# Antibody Fv variants against a Pseudomonas xanthosomatis protein

The target is a DUF7668 domain-containing protein from Pseudomonas xanthosomatis, possibly just one domain of it.

Target sequence: MTIPNKTIDEIRELIAALSTWDFSTIAQKNWQGRTVTADLERVMLEYGGTFTPPPNNFFDYAECYDLEGGAGCLIEVPLWTIEAGKSDLVITIDFDNTSKSVCINDLRVP

Starting Fv, numbered sequentially along each chain: VH: QVQLVETGGGLVQPGGSLRLSCEASEITVNKLPATWVRQAPGKGLEWVSLILSLGTSYLSDSLKGRFTVSRDNSKNTMNLEMNSLRAGDTAVYYCARLVRDGYKIVWVWGQGTTVTVSS VL: AIQLTQSPSSLSASVGDRVTITCQATHDIDRKLNWYQQKPGKAPKLLIYDASKLQTGVPSRFSGSGFGTTFTFTISSLQPEDIATYFCHQRYDYPMIFGPGTKVEIK

Computed backbone of the complex, before any changes:
Amino acid sequence: MTIPNKTIDEIRELIAALSTWDFSTIAQKNWQGRTVTADLERVMLEYGGTFTPPPNNFFDYAECYDLEGGAGCLIEVPLWTIEAGKSDLVITIDFDNTSKSVCINDLRVP
Amino acid sequence: QVQLVETGGGLVQPGGSLRLSCEASEITVNKLPATWVRQAPGKGLEWVSLILSLGTSYLSDSLKGRFTVSRDNSKNTMNLEMNSLRAGDTAVYYCARLVRDGYKIVWVWGQGTTVTVSS
Amino acid sequence: AIQLTQSPSSLSASVGDRVTITCQATHDIDRKLNWYQQKPGKAPKLLIYDASKLQTGVPSRFSGSGFGTTFTFTISSLQPEDIATYFCHQRYDYPMIFGPGTKVEIK
């Protein structure tokens, strides 16, 4: 499915908040979804490296997996680090096509 | 450039208590993870504790019940309360924190504070 | 709990030599292993994270490899400023322990 530009902008803000350790904003926006922010934070600590906000073209590296009936999609996006540029640490985001909302599904190295 | 300073070390008798503090040279608005690591004389490094951005904390299993970690974001400090001290707690205690350095968030280590537990 | 060993415990090498240090874990820790450098009287400095990824500002002569239980740290061309003790550090599970260290000296 086509992801709205406004949703791409929200995903950029979500990843930028994560990459700058702004978990207060993640909690305020309810971007954590069903994830526990402490667990997300520990994944980033365990991964290491120096995270940066995503580049302007970050969504060119996204992979979208449509859900049945146009309900939404899972969107996989890499995080960026100074050391590697595009890293192998991937955030999975739930997009709900009814509410146009996003939240974090998972954060891992696949 | 942000620097970390540990304070509160010193000589204490077995069974005594100390409070270590780790203060950053600049106040930040972001709540960032911080850790304590210790090194006994001539030994390797030992992880002590971690405190996360929103206050969740972890301690080494052998230190639970004796040590407590806390944060005062208004003073940009992290504290380690040490009770029931033993000779085996003699070490240099380092703090390390994620801190803002311009547009990036980086780990910074303090120079350490020495705790000596001796009769 | 996960235990780490390092070999050798110390080594002496000439400037320009290739230096290799190994770290063994008692459990499969995936790639969740860091390498630290500590100079006398100084705090540890992170060099390598996630087994093989170079930390920002670290010279490219430092490298790491490994997966599972066996990890290797290499200095491709030893420099005088590389005199230090090097530690592996597992981040797979609590407690996140360090290895016993390898002391590197110049002949």

All structures and binding effects here come from computation, not measurement.

## 1. Light-chain D93K

The way I see it, light-chain D93K is a predicted gain for binding. The aspartate in CDR-L3 has no stable contact with the target, whereas the lysine lies against target E46. Putting a positive charge in place of a negative one beside a glutamate plausibly helps, although no salt bridge is evident.

The neighbors adjust too. Light-chain K32 gains a hydrogen bond to the backbone of target E46, the light-chain Y94 backbone bonds to the same residue, and light-chain M96 meets target L45. Heavy-chain W107 leaves that leucine, and light-chain Y49 leaves target Y47 and G48. This mutant becomes the template.

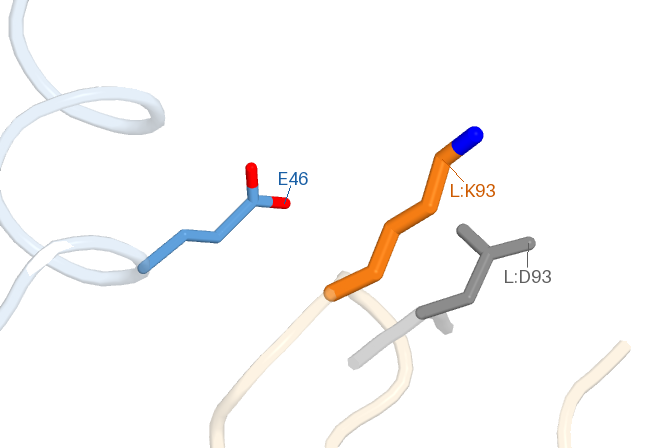
Light-chain D93K near target E46, with the old binder overlaid on the new pose, the old side chain in gray, the new one in orange and the target residue in blue. These views use one predicted model apiece and draw its polar contacts as dashes; some don't hold up in repeat predictions, and the text doesn't count them.

## 2. Heavy-chain K31T + light-chain K32N

Taken as a pair, heavy-chain K31T + light-chain K32N appears to strongly disfavor predicted binding. Heavy-chain K31 in CDR-H1 has no lasting contact, but light-chain K32 in CDR-L1 rests against target E46 and Y47 and hydrogen-bonds to the backbone of both. The mutant cannot be placed reliably on the target. I suspect the shorter, neutral asparagine fails to reach those backbone groups, but the pair does not isolate either replacement. Both lysines stay.

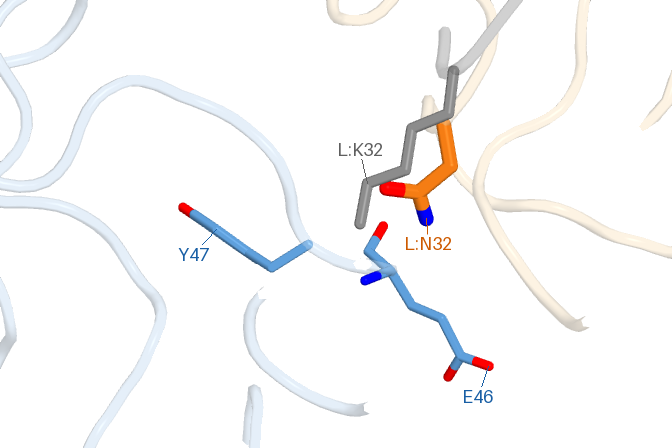
Light-chain K32N with target E46 and Y47.

## 3. Heavy-chain L54N + I105M

Swapping in heavy-chain L54N + I105M is expected to leave the Fv a much weaker binder of the target. In the template, L54 in CDR-H2 covers target F23 and S24, while I105 in CDR-H3 sits against target T20 and W21. Both are thus greasy side chains next to aromatic rings. Asparagine is polar and methionine is more flexible than isoleucine, so either could loosen the fit, but with no trustworthy pose I cannot divide the blame. Neither is kept.

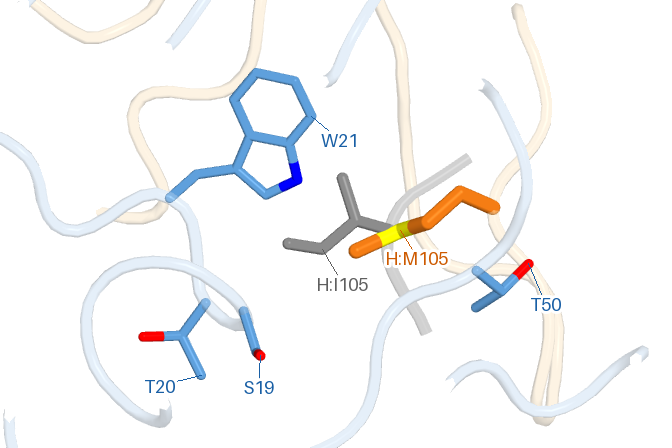
Heavy-chain I105M, overlaid on the earlier design's pose, with target S19, T20, W21 and T50.

## 4. Heavy-chain L52F

The way I see it, heavy-chain L52F is a loss for predicted binding. The CDR-H2 leucine touches A38 and E41 on a target helix, and the phenylalanine extends that to R42. However, heavy-chain P33 and L50 both lose target L45, and heavy-chain Y58 loses its hydrogen bond to target R42. In this template, the larger ring seems to make room for itself at its neighbors' expense. The leucine stays.

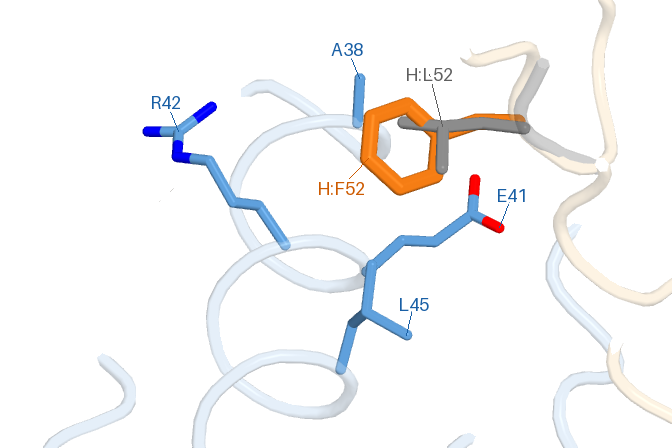
Heavy-chain L52F with target A38, E41, R42 and L45.

## 5. Heavy-chain Y103G

Taken on its own, heavy-chain Y103G appears to favor binding in the model. The CDR-H3 tyrosine makes no consistent contact, and the glycine only grazes target T50 and I82. The notable change is two residues along, where the heavy-chain I105 backbone gains a hydrogen bond to target T50. Glycine allows backbone angles that other residues find difficult, so my inference is that it lets the loop settle against the target. Y103G joins the template.

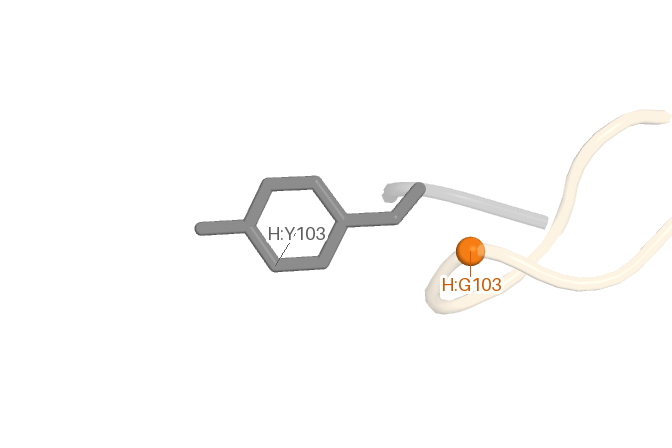
Heavy-chain Y103G, with no target residue near enough to be drawn.

## 6. Heavy-chain L52F + L98Y + light-chain Y94L

Swapping in heavy-chain L52F + L98Y + light-chain Y94L is predicted to make the Fv a far weaker binder. Heavy-chain F52 touches target A38, E41 and R42, just as the leucine now does. Heavy-chain Y98 in CDR-H3 makes firmer contact with target L45, which L98 only brushes. In CDR-L3, light-chain L94 lies against target R42 but lacks the backbone hydrogen bond that Y94 makes to target E46.

Elsewhere, heavy-chain P33, L50 and L54 lose target E41, L45 and S24, respectively. The scattered losses suggest a shifted fit that I cannot pin on any one replacement. The template is unchanged.

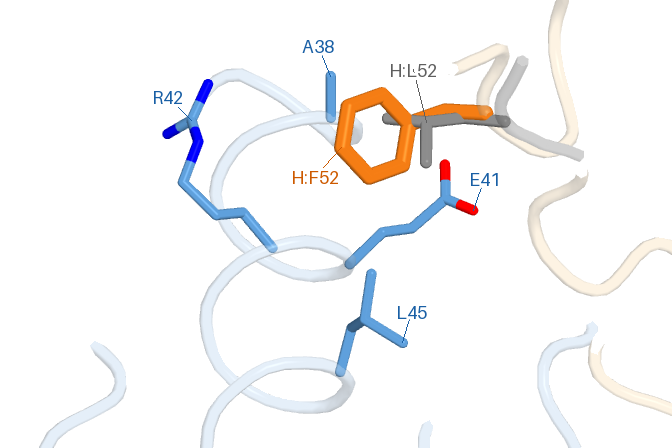
Heavy-chain L52F with target A38, E41, R42 and L45.

## 7. Heavy-chain L98Y

The way I see it, heavy-chain L98Y is a large predicted loss for binding. The leucine sits just at the edge of target L45, and with tyrosine there the model finds no dependable pose. The current surroundings may not accommodate the longer side chain, though there are no reliable contacts to check that against. The template keeps L98.

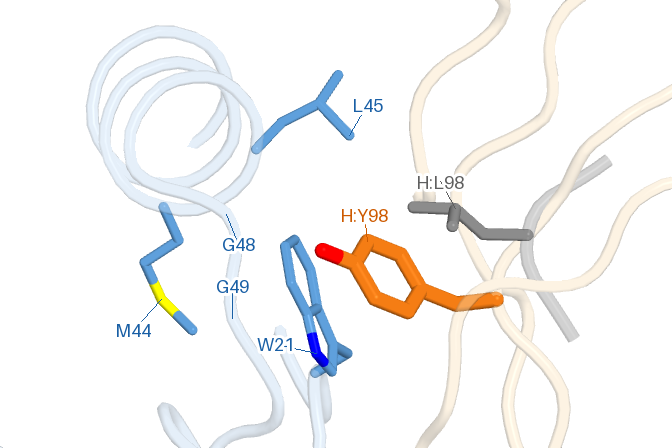
Heavy-chain L98Y with target W21, M44, L45, G48 and G49.

## 8. Heavy-chain N30Y

Taken on its own, heavy-chain N30Y appears to sharply disfavor computed binding. Neither residue at this CDR-H1 position holds a contact with the target, so the effect looks indirect. In CDR-H3, L98 picks up target W21 and R100 hydrogen-bonds to the backbone of target T20, while I105 loses its backbone bond to target T50. That exchange does not really explain so large a drop. N30 stays.

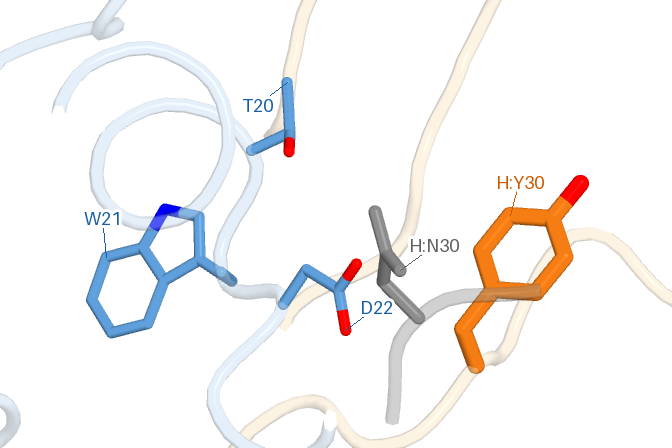
Heavy-chain N30Y with target T20, W21 and D22.

## 9. Heavy-chain L52I

Swapping in heavy-chain L52I should, by prediction, leave a much weaker binder of the target. The leucine fits against target A38, E41 and R42, and its isomer gives no credible pose. Size and hydrophobicity are essentially unchanged, which points to shape. Isoleucine branches right next to the backbone, unlike leucine or phenylalanine, and that may distort CDR-H2. The replacement is dropped.

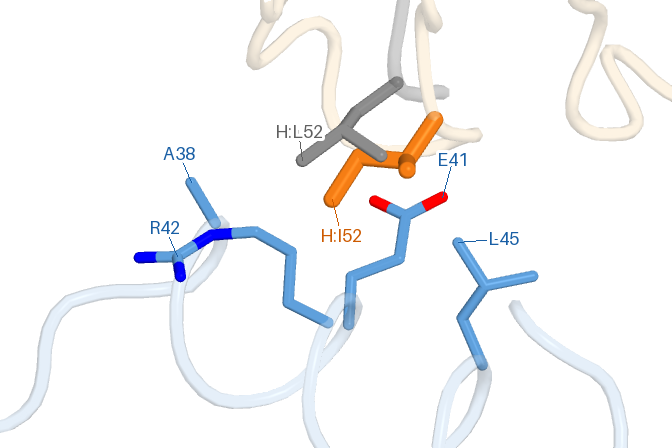
Heavy-chain L52I, overlaid on the earlier design's pose, with target A38, E41, R42 and L45.

## 10. Heavy-chain K104F

The way I see it, heavy-chain K104F is a loss for modelled binding. The CDR-H3 lysine only skims target T50, whereas the phenylalanine makes a hydrophobic contact with target I82. Heavy-chain S53 and L98 also gain target F23 and W21, respectively.

Meanwhile, the heavy-chain I105 backbone loses its hydrogen bond to target T50, and light-chain K32 and R91 lose theirs to the backbone of target E46. Reaching I82 may pull the Fv away from more useful polar anchors. The template retains K104.

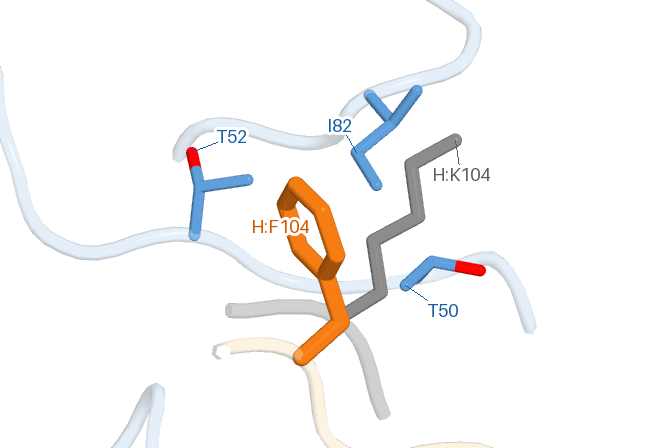
Heavy-chain K104F with target T50, T52 and I82, the old binder overlaid on the new pose.

## 11. Heavy-chain L52F + T56D + I105W

Taken together, heavy-chain L52F + T56D + I105W appears to favor predicted binding. In CDR-H2, F52 keeps the leucine's contacts with target A38, E41 and R42, and D56 touches target A38 as the threonine does. In CDR-H3, the backbone bond from I105 to target T50 gives way to a tryptophan spread across target T20, W21 and T50.

Heavy-chain K31 gains a hydrogen bond to target S24, and heavy-chain L98 meets target W21. Heavy-chain P33 and L54 lose target E41 and S24, respectively, and light-chain M96 loses target L45.

The broad indole ring is a tempting explanation, especially as L52F alone fares worse in an earlier template, but nothing separates the contributions. All three replacements enter the template.

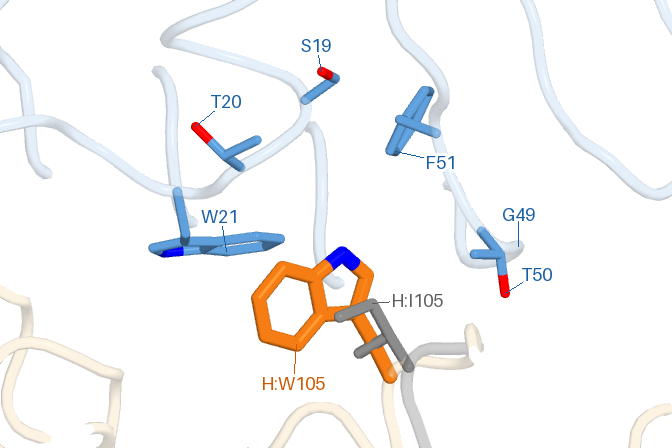
Heavy-chain I105W with target S19, T20, W21, G49, T50 and F51.

## 12. Heavy-chain L98Y + R100F

Swapping in heavy-chain L98Y + R100F is predicted to leave the Fv a stronger binder of the target. Both positions are in CDR-H3. L98 touches target W21, and the tyrosine spans both W21 and L45. R100 has only glancing contact with target S19, T50 and F51, and the phenylalanine just grazes T50.

L98Y alone is strongly disfavored in mutant 7, so context evidently matters. F100, the replacements from mutant 11, or both may shape a space that suits the tyrosine. The pair is carried forward.

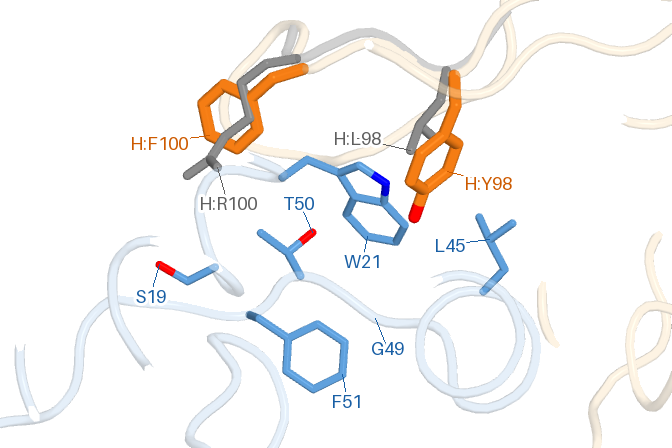
Heavy-chain L98Y + R100F with target S19, W21, L45, G49, T50 and F51.

## 13. Heavy-chain K31N

The way I see it, heavy-chain K31N is a non-event for predicted binding. In the current template, this CDR-H1 lysine only brushes target W21 and S24. The asparagine hydrogen-bonds to S24, but a bond at the rim may be worth little more than the bonds to water it displaces. The template keeps K31.

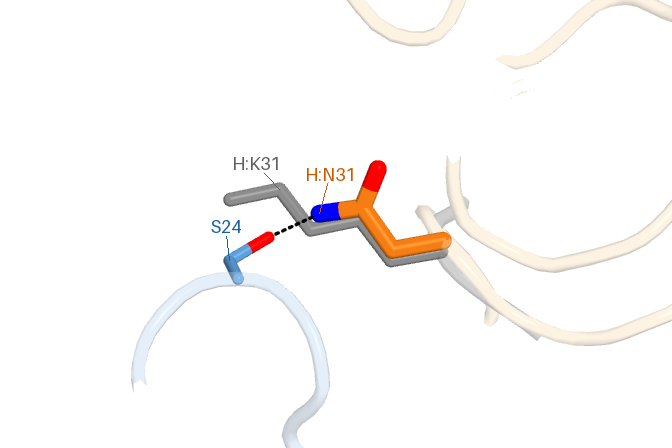
Heavy-chain K31N with target S24.

## 14. Heavy-chain F100A

Taken on its own, heavy-chain F100A appears to disfavor binding in the prediction. The phenylalanine's slight contact with target T50 disappears with alanine, and so does a backbone hydrogen bond that heavy-chain W105 makes to T50 in this template. I infer that bulk at position 100 braces CDR-H3, which would explain why a residue with so little direct contact matters. F100 stays.

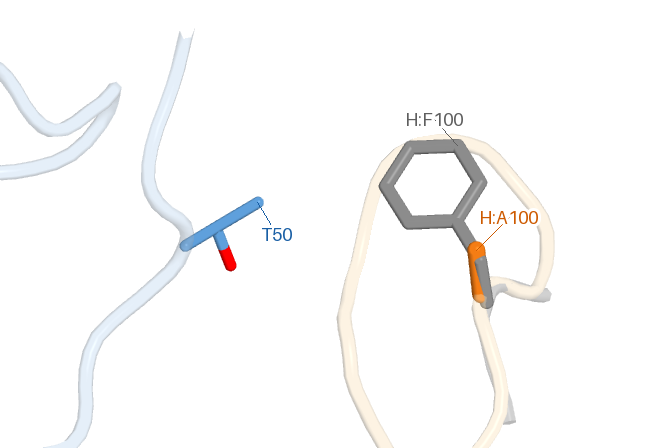
Heavy-chain F100A with target T50.

## 15. Heavy-chain S53G

Swapping in heavy-chain S53G is expected to leave a far weaker binder of the target. This CDR-H2 serine hydrogen-bonds to target E41 through both its hydroxyl and its backbone, whereas glycine hardly reaches the glutamate. Heavy-chain F52 gains target L45, but heavy-chain P33 loses it, heavy-chain L54 leaves target F23, and heavy-chain Y58 loses its bond to target R42. The serine probably pins the loop in position for its neighbors, and it is retained.

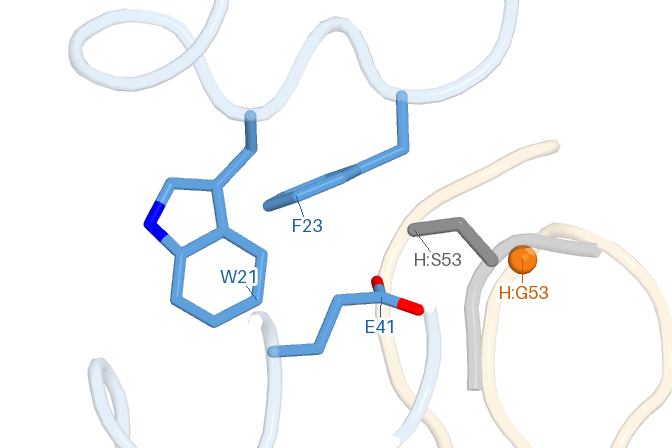
Heavy-chain S53G with target W21, F23 and E41.

## 16. Heavy-chain D56W

The way I see it, heavy-chain D56W is a major loss for predicted binding. Aspartate and tryptophan both touch target A38, so the contacts do not explain the result. Threonine and aspartate are both tolerated here, which hints that this CDR-H2 site prefers something small and polar. The replacement is not kept.

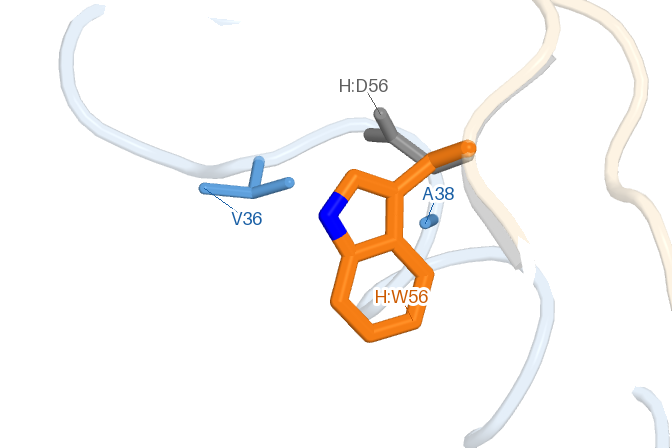
Heavy-chain D56W with target V36 and A38.

## What the predictions favor

The best design is mutant 12, which carries heavy-chain L52F + T56D + L98Y + R100F + Y103G + I105W and light-chain D93K. Its predicted binding is far better than that of the starting Fv, and its interface is modelled with confidence.

Final sequence: VH: QVQLVETGGGLVQPGGSLRLSCEASEITVNKLPATWVRQAPGKGLEWVSLIFSLGDSYLSDSLKGRFTVSRDNSKNTMNLEMNSLRAGDTAVYYCARYVFDGGKWVWVWGQGTTVTVSS VL: AIQLTQSPSSLSASVGDRVTITCQATHDIDRKLNWYQQKPGKAPKLLIYDASKLQTGVPSRFSGSGFGTTFTFTISSLQPEDIATYFCHQRYKYPMIFGPGTKVEIK

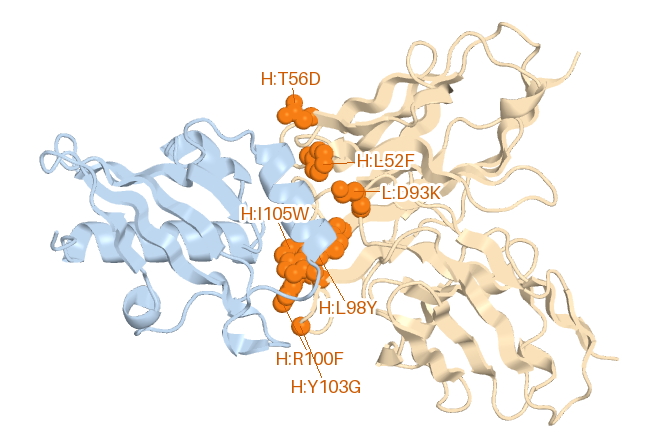
The final complex, with the target in pale blue, the binder in pale orange and the side chains that differ from the start as orange spheres.

Around target W21 and L45, the predictions favor hydrophobic and aromatic cover, supplied by heavy-chain L32, P33, L50, Y98 and W105. The tryptophan also reaches target T20 and T50. Glycine at heavy-chain 103 and a bulky residue at 100 seem to help position that loop.

Along the target helix, they favor heavy-chain S53 bonded to E41, heavy-chain Y58 bonded to R42, and a small polar residue at heavy-chain 56 beside A38. Heavy-chain L54 provides a greasy partner for target F23. At target E46 and Y47, they favor light-chain K32 and R91 as donors to the backbone, supported by light-chain Y94. Lysine also beats aspartate at light-chain 93, although its direct contact does not persist in the final model.

In the heavy chain, the predictions argue against isoleucine at 52, glycine at 53, tryptophan at 56, tyrosine at 30, alanine at 100 and phenylalanine at 104. Heavy-chain F52 and Y98 are favored only in certain combinations, so judge any added bulk together with its neighbors and the hydrogen bonds it might displace.